# Substitutions in a nanobody against a GCN5 family acetyltransferase

The site on this GCN5 family acetyltransferase from Loigolactobacillus posed a mixed chemical problem. It presented aromatic rings on a strand, acidic side chains in an adjoining loop, and a second loop of small residues with accessible backbone. A binder covering such a surface has to bury the rings while compensating the polar groups for the water they lose.

Target sequence: MIKLVQPSELQQVITFYENLIDGMQNAKFPTDWKKGIYPSATYLSDALRRQELFVDWQDDVIVSAMVLNSAANAGYEQANWSLDVADSEVLLIHTLGVAPQQQGHGIAQQMVKFAVDYARQQHKQTIHLDAIGTNLPAQKLYSACGFTCVGTFKLFYEDTGVTDFLLYELNL

Starting nanobody: QLQLVESGGGLVQAGGSLRLSCTASGSSKYMGWFRQGPGKEREFVAVITWKSGITEYVDSVKGRFTISRDNAKNTLYLQMNSLKSEDTAVYYCAAFESGKSQQIYWGKGTRVTVSS

Here is the predicted structure of the unmutated complex.
Amino acid sequence: MIKLVQPSELQQVITFYENLIDGMQNAKFPTDWKKGIYPSATYLSDALRRQELFVDWQDDVIVSAMVLNSAANAGYEQANWSLDVADSEVLLIHTLGVAPQQQGHGIAQQMVKFAVDYARQQHKQTIHLDAIGTNLPAQKLYSACGFTCVGTFKLFYEDTGVTDFLLYELNL
Amino acid sequence: QLQLVESGGGLVQAGGSLRLSCTASGSSKYMGWFRQGPGKEREFVAVITWKSGITEYVDSVKGRFTISRDNAKNTLYLQMNSLKSEDTAVYYCAAFESGKSQQIYWGKGTRVTVSS
């Protein structure tokens, strides 16, 4: 079941991301995320407080989590987005992660479908996100979900430094 | 609200140099420079981690531009050497706490024109 994280669940979500980062270190496509940097406990606590943190519970285990908000990352203004809309009309998908042992079962696609439905319920006009240029599974996921790549851009993030990212949009 | 004021733009011949300044009303974890050339979108140029002084640059300016700061004056600098016509742009000072899920505070920009 995909739902908003409750305050009592925050530590379990923090542990989920830490275990995900650890479990992906030797994967064919490792995560660009780093423990203590992104997503940090403070970042997740702030997302919870703003009601932006979502989790998928299956059989009393967290299998996936993400942050949904209207806060674009630094450098998104470099993209020529197809819709000229106010920031409040944009939904951003951040930190979409699936437990390593649960990958390959369509969980990420279900999370993206939830985010699309959520965006429509919130009357958003478009969904924006980025994927690091080396993360082929994420690029394939978003293309399969109907997102269009608007280009490759140099973005600075504290966990990756200056690196190539693909920016994606899905207009609703 | 953090306020940023750029200065130092102007007209310069190709191969010349300019130094941009940005005075901030407070501090942020990261400060940097973006630019918007004629008919282009705003693009990243350089960033500095305010406390540590660690810097990063887009490849097209690496070796020619130097970002620096003066903590005591809350002032960010961009030394631009070996200027090229493609460096012609409005340069924007930026301040932010994270590259992810954070709003960027922007200055109003300073124009740099590189003539051939």
């Amino acid at each position: 079941m995909i739902k908003l994280v409750q305050p009592s669940e925050l530590q379990q979500v923090i542990t989920f991301y830490e275990n995900l980062i650890d479990g992906m270190q030797n994967a064919k496509f490792p995560t660009d995320w780093k423990k203590g940097i992104y997503p940090s406990a403070t970042y997740l606590s702030d997302a919870l407080r703003r009601q932006e943190l979502f989790v998928d519970w299956q059989d009393d285990v967290i299998v996936s989590a993400m942050v949904l908000n209207s806060a674009a990352n630094a450098g998104y203004e470099q993209a020529n987005w197809s819709l000229d809309v106010a920031d409040s009309e944009v939904l951003l998908i951040h930190t979409l992660g699936v437990a390593p042992q649960q990958q390959g079962h369509g969980i990420a696609q279900q999370m993206v479908k939830f985010a699309v439905d959520y965006a429509r319920q919130q009357h958003k006009q478009t969904i924006h996100l980025d994927a690091i240029g080396t993360n082929l599974p994420a690029q394939k996921l978003y293309s399969a979900c109907g997102f269009t790549c608007v280009g490759t851009f140099k973005l600075f993030y504290e966990d990756t430094g200056v690196t190539d990212f693909l920016l994606y949009e899905l207009n609703l | 609200q953090l306020q940023l004021v750029e200065s130092g733009g102007g007209l310069v011949q190709a191969g010349g140099s300019l130094r941009l300044s940005c005075t901030a009303s407070g501090s942020s974890k990261y400060m940097g420079w973006f630019r918007q050339g004629p008919g282009k979108e705003r693009e990243f140029v350089a960033v500095i981690t305010w406390k540590s002084g660690i810097t990063e640059y887009v490849d097209s300016v690496k070796g020619r531009f130097t970002i620096s700061r003066d903590n005591a004056k809350n002032t960010l600098y961009l030394q631009m050497n070996s200027l090229k016509s493609e460096d012609t742009a409005v340069y924007y000072c930026a301040a932010f706490e994270s590259g992810k899920s954070q709003q960027i505070y922007w200055g109003k920009g300073t124009r740099v024109t590189v003539s051939s």

All structures and binding effects here were computed, and none of these nanobodies was made or assayed. Residues are numbered sequentially along each chain, without an antibody numbering scheme. Each variant was built from the incumbent, the best design up to that point, and compared with it.

## E56T

The binder's E56 lay against target F156, G161 and V162 and formed a hydrogen bond to the V162 backbone. With threonine in its place, predicted affinity was lower. No reliable pose emerged, but a shorter side chain plausibly could not reach the same backbone partner.

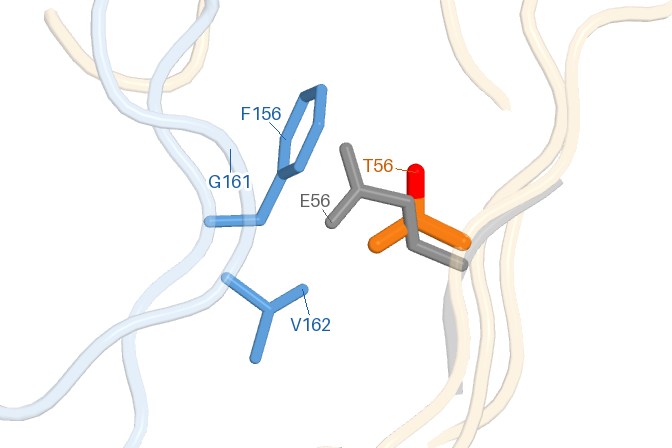
E56T beside target F156, G161 and V162, with the old side chain in gray, the new one in orange and target residues in blue. These views use one predicted model apiece and draw its polar contacts as dashes; the description keeps to bonds found in a majority of the models.

## K100L

In the binder's third hypervariable loop, K100 rested against target Y38, N73 and Y157 and made a salt bridge with D159. Leucine was predicted to be severely damaging, and the complex could not be modelled with confidence. Leucine offered hydrocarbon for the tyrosines but no polar group for D159, which may explain the loss.

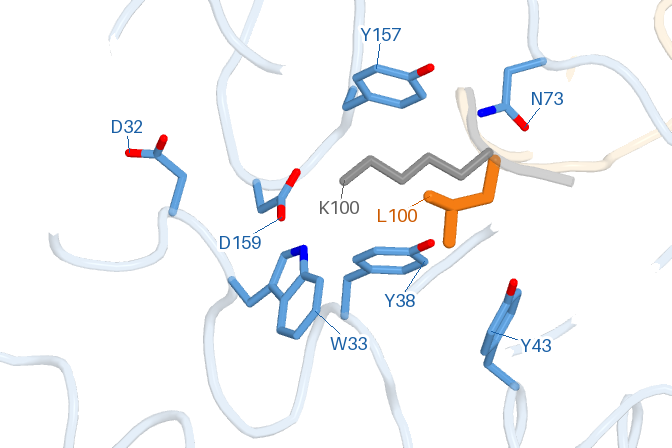
K100L among target residues including Y38, N73, Y157 and D159.

## Y30A

The binder's Y30 was one of several residues gathered around target F156. Cutting it back to alanine made predicted binding far weaker. The resulting geometry was uncertain, although a methyl group could hardly have covered F156 as an aromatic ring did.

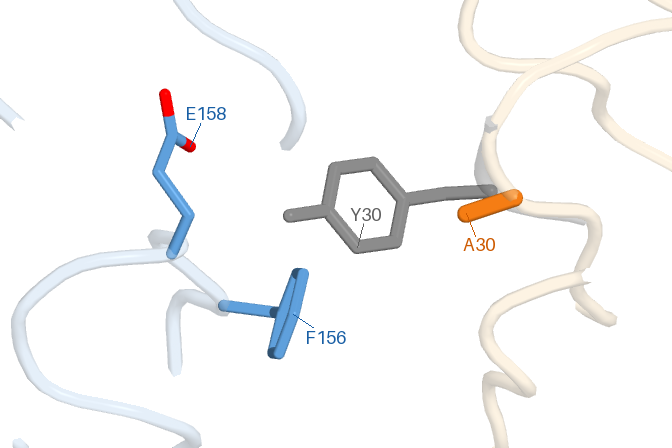
Y30A laid onto the incumbent's pose, near target F156 and E158.

## Y30V and K100I

Two branched aliphatic residues replaced the binder's Y30, which touched target F156, and K100, which paired with target D159. Predicted affinity was much lower, with no dependable pose. Losing either the ring or the polar tip could have been responsible, and this variant could not separate them.

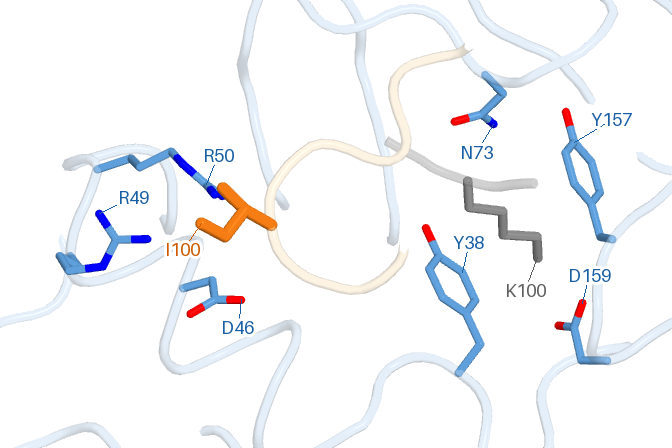
K100I laid onto the incumbent's pose, with target residues including Y38, Y157 and D159.

## Y30G and K100G

Glycine removed both side chains, one from target F156 and the other from Y38, N73, Y157 and D159. Predicted binding was greatly reduced. No trustworthy contacts could be read, but glycine presumably gave up the packing at both sites and may also have loosened the binder's loops.

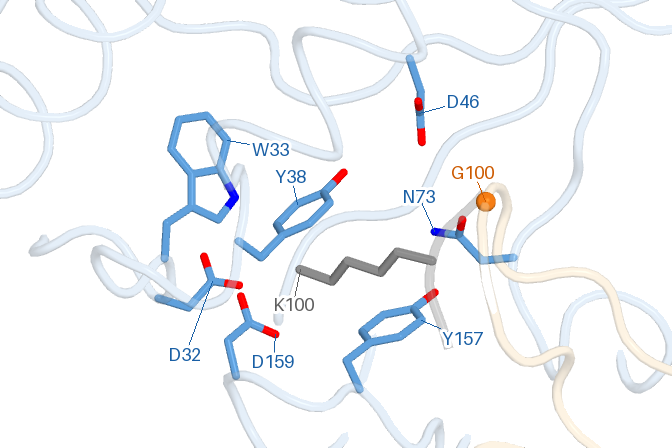
K100G laid onto the incumbent's pose, with target residues including Y38, N73, Y157 and D159.

## Y30T and V47L

The binder's Y30 and V47 both touched target F156, and this variant shrank the first while enlarging the second. The pair was predicted to be highly damaging, and its placement on the target was unresolved. Given Y30A, removal of the ring could have sufficed, so the effect of leucine remained unknown.

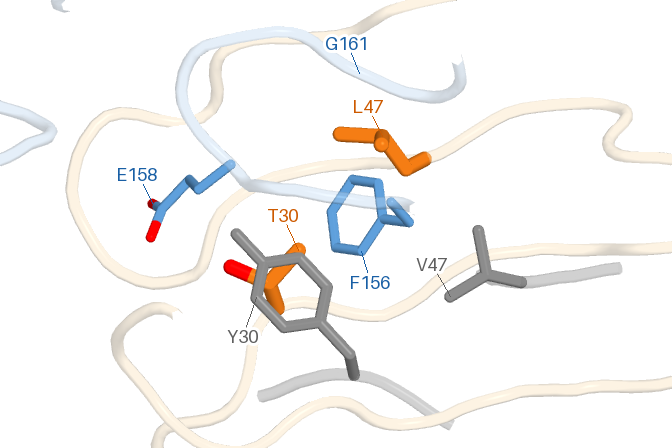
Y30T and V47L near target F156, E158 and G161.

## E56V

Valine replaced the binder glutamate that lay along target F156, G161 and V162 and bonded to the V162 backbone. Predicted binding was far weaker, again without a reliable pose. Valine resembles threonine in shape but lacks its hydroxyl, so the heavier penalty suggested that polarity mattered here as well as reach.

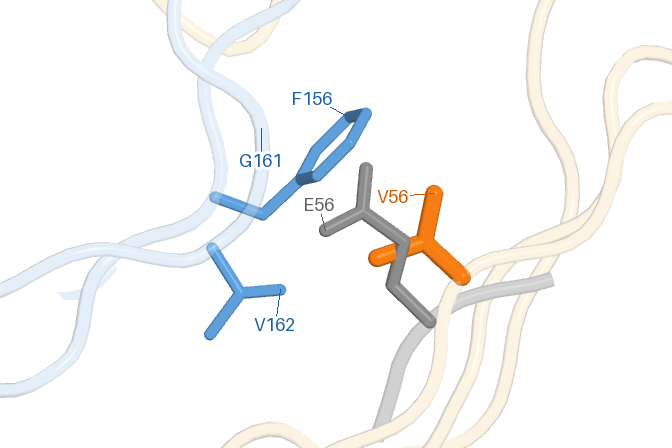
E56V beside target F156, G161 and V162.

## K100Y

Tyrosine replaced the binder lysine that touched target Y38, N73 and Y157 and paired with D159. Predicted binding was improved, and this variant succeeded the starting design as the incumbent.

Y100 lay against target Y38, Y157, E158 and D159 and formed a hydrogen bond with D159. Elsewhere, the binder's R42, E43 and F44 lost their respective contacts with target E77, Q78 and F156. A positive charge was evidently dispensable at position 100. Lysine and tyrosine both combine a nonpolar body with a hydrogen-bond donor at the tip, which leucine lacks, and the ring probably suited the neighboring tyrosines better than a flexible chain did.

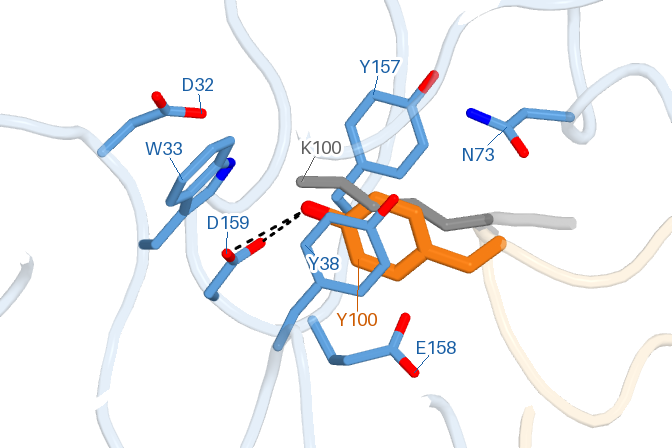
K100Y among target residues including Y38, Y157, E158 and D159.

## Y30A and Y100I

This variant exchanged two binder tyrosines, Y30 on target F156 and Y100 beside target Y38, Y157 and D159. Predicted affinity was far lower, and no pose could be trusted. Y30A had already been very costly alone, so isoleucine's share was unclear, although its side chain could not have bonded to D159.

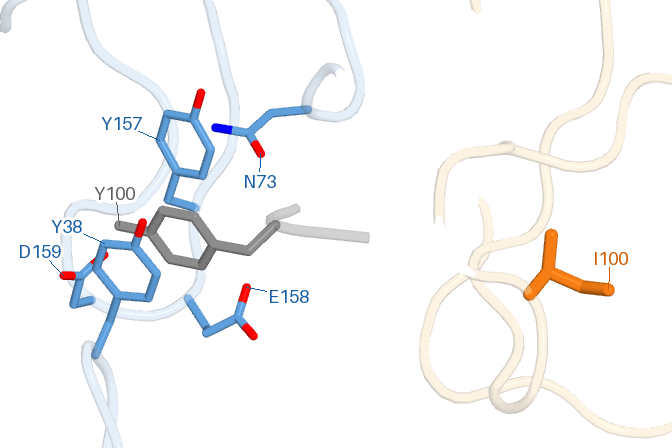
Y100I laid onto the incumbent's pose, with target residues including Y38, Y157 and D159.

## S101E

In the incumbent, the binder's S101 only grazed the target loop at A72, N73 and A74. Substituting glutamate reduced predicted binding.

E101 made a backbone-to-backbone hydrogen bond with target A74. The binder's F44 gained contact with target K154 and its Q102 bonded to target D87, while contacts from E41 to target N80 and from Q102 to target A71 disappeared. These mixed changes did not clearly explain the result. One possibility was that the carboxylate approached the interface without finding a partner.

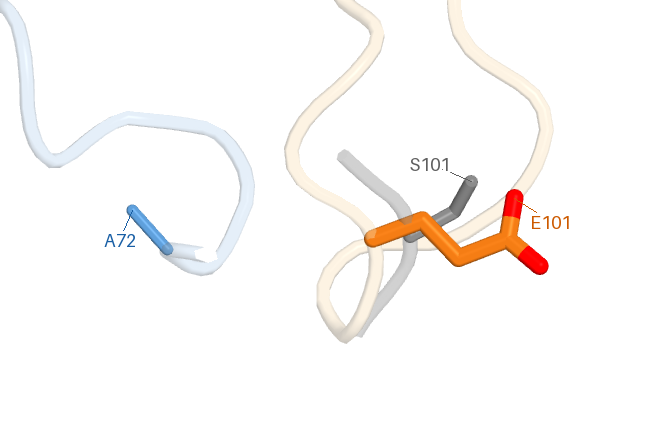
S101E beside target A72.

## E56Y and I104T

The binder's E56 now touched target G161 and V162, still bonding to the V162 backbone, while I104 rested on target A74. With tyrosine and threonine at these respective positions, predicted binding was weaker.

Y56 lay against target F156, G161 and V162 without the hydrogen bond, and T104 hardly reached A74. New contacts from binder F34 to target G75 and from F96 to A74 apparently did not compensate. The lost bond, the thinner packing at position 104, or both could have caused the decline.

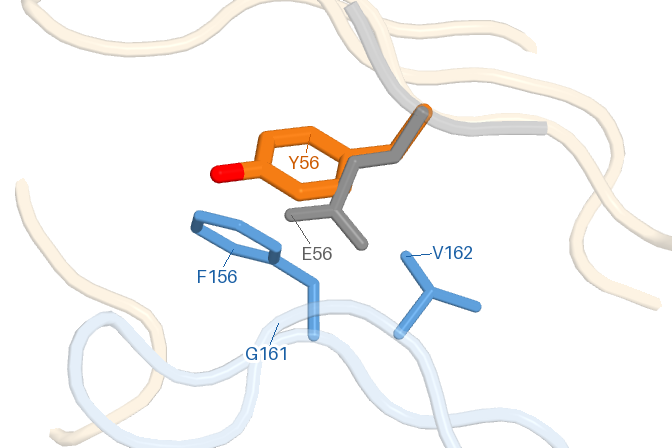
E56Y beside target F156, G161 and V162.

## S101Y

A large aromatic residue replaced the binder serine that skimmed target A72, N73 and A74. Predicted affinity was lower. Y101 made only a glancing contact with target Y43, suggesting that the ring found no snug place for its added bulk.

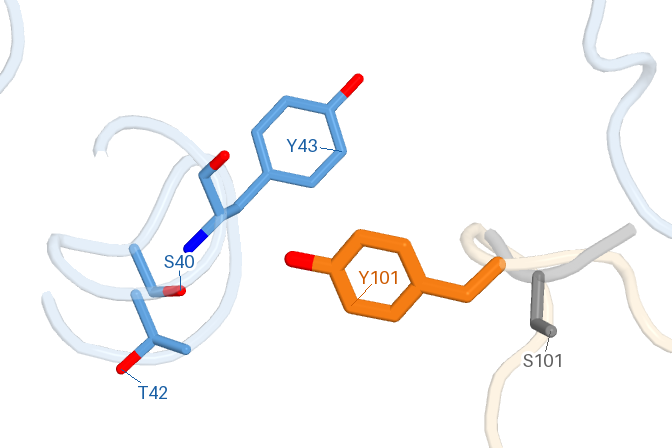
S101Y near target S40, T42 and Y43.

## E56F

Phenylalanine took the place of binder E56, which touched target G161 and bonded to the V162 backbone. The substitution was predicted to be very damaging and gave no credible pose.

The wholly nonpolar valine and phenylalanine had thus both brought large losses, whereas the variants with a hydroxyl here lost less. That pattern fitted a need for a polar group near the target backbone, although the tyrosine variant had also carried I104T.

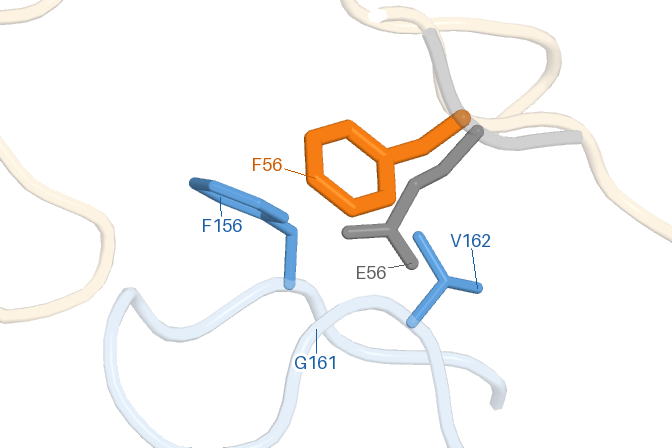
E56F beside target F156, G161 and V162.

## V47I and S101N

The binder's V47 sat against target F156, and its S101 brushed target A72, N73 and A74. With isoleucine at 47 and asparagine at 101, predicted binding was stronger, and both substitutions joined Y100 in the incumbent.

I47 kept the F156 contact. N101 formed hydrogen bonds with target Y43, N69, N73 and H94, nestled against Y43, A71 and H94, and also bonded to N73 through its backbone. Binder F44 gained contact with target K154 as V58 lost it, F96 reached target A74, and Q102 traded its contact with target A71 for a backbone hydrogen bond with A72.

Asparagine's compact, neutral amide can both donate and accept hydrogen bonds, which plausibly suited a polar niche that serine underfilled and that glutamate and tyrosine did not match. Neither substitution was tried alone, however, so the gain belonged to the pair.

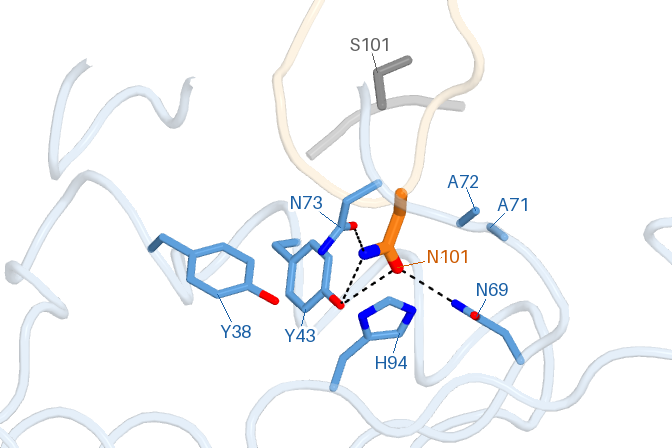
S101N among target residues including Y43, N69, A71, N73 and H94.

## Q102S

The binder's Q102 made backbone-to-backbone hydrogen bonds with target A72 and A74. Serine was predicted to be advantageous and was carried into the incumbent.

S102 kept only the A72 bond, and binder F44 lost its backbone hydrogen bond to target Q78, so the contacts did not explain the gain. Perhaps a position that engaged the target through its backbone had little use for a long, flexible side chain.

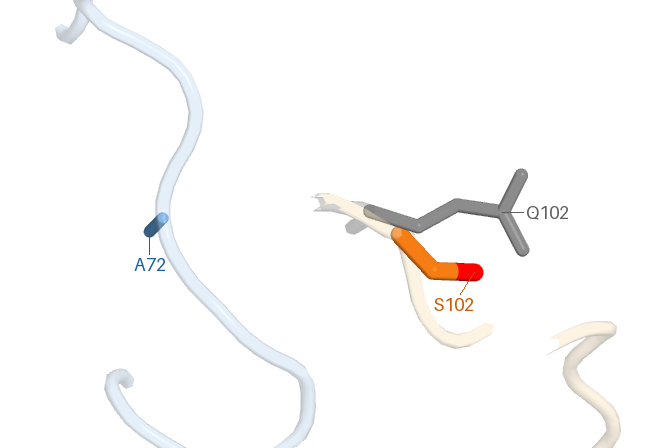
Q102S beside target A72.

## The design with V47I, K100Y, S101N and Q102S

This last incumbent was the best design overall. Its predicted binding was far stronger than that of the starting nanobody, and its interface was modelled with confidence.

Final sequence: QLQLVESGGGLVQAGGSLRLSCTASGSSKYMGWFRQGPGKEREFVAIITWKSGITEYVDSVKGRFTISRDNAKNTLYLQMNSLKSEDTAVYYCAAFESGYNSQIYWGKGTRVTVSS

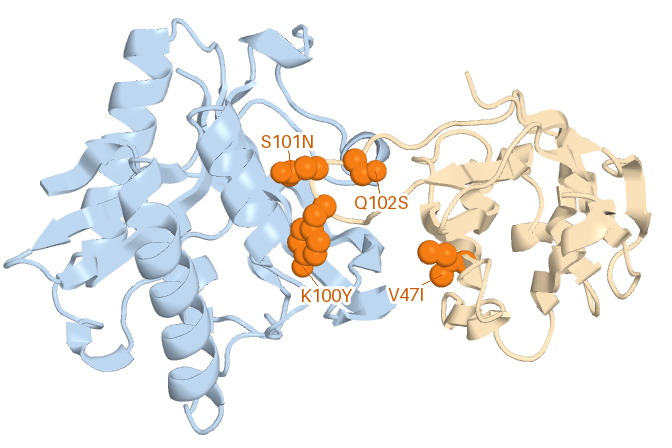
The whole final complex, with the target in pale blue, the binder in pale orange and the side chains changed by V47I, K100Y, S101N and Q102S as orange spheres.

## What this target wanted from a binder

The predictions favored hydrophobic cover for target F156, supplied by binder Y30, I47 and F96. The evidence was clearest for the large side chain of Y30, since every variant that shrank it fared much worse. Nearby, glutamate at binder position 56 bonded to the target's V162 backbone and outranked every replacement tried.

In the binder's third hypervariable loop, the predictions favored a ring with a polar tip at position 100, meeting target Y38, Y157 and D159. They also favored a small neutral amide at 101, at least alongside I47, and serine over glutamine at 102. Binder S98 and G99 bonded to target E158, G99 and I104 engaged A74, and W106 met E77, though none of these was varied alone.

The choices to avoid were small residues at 30, purely nonpolar side chains at 56 or 100, and an acidic or bulky aromatic residue at 101. Overall, predicted binding was strongest when the binder covered the target's rings and also gave the adjacent polar groups a hydrogen-bond partner.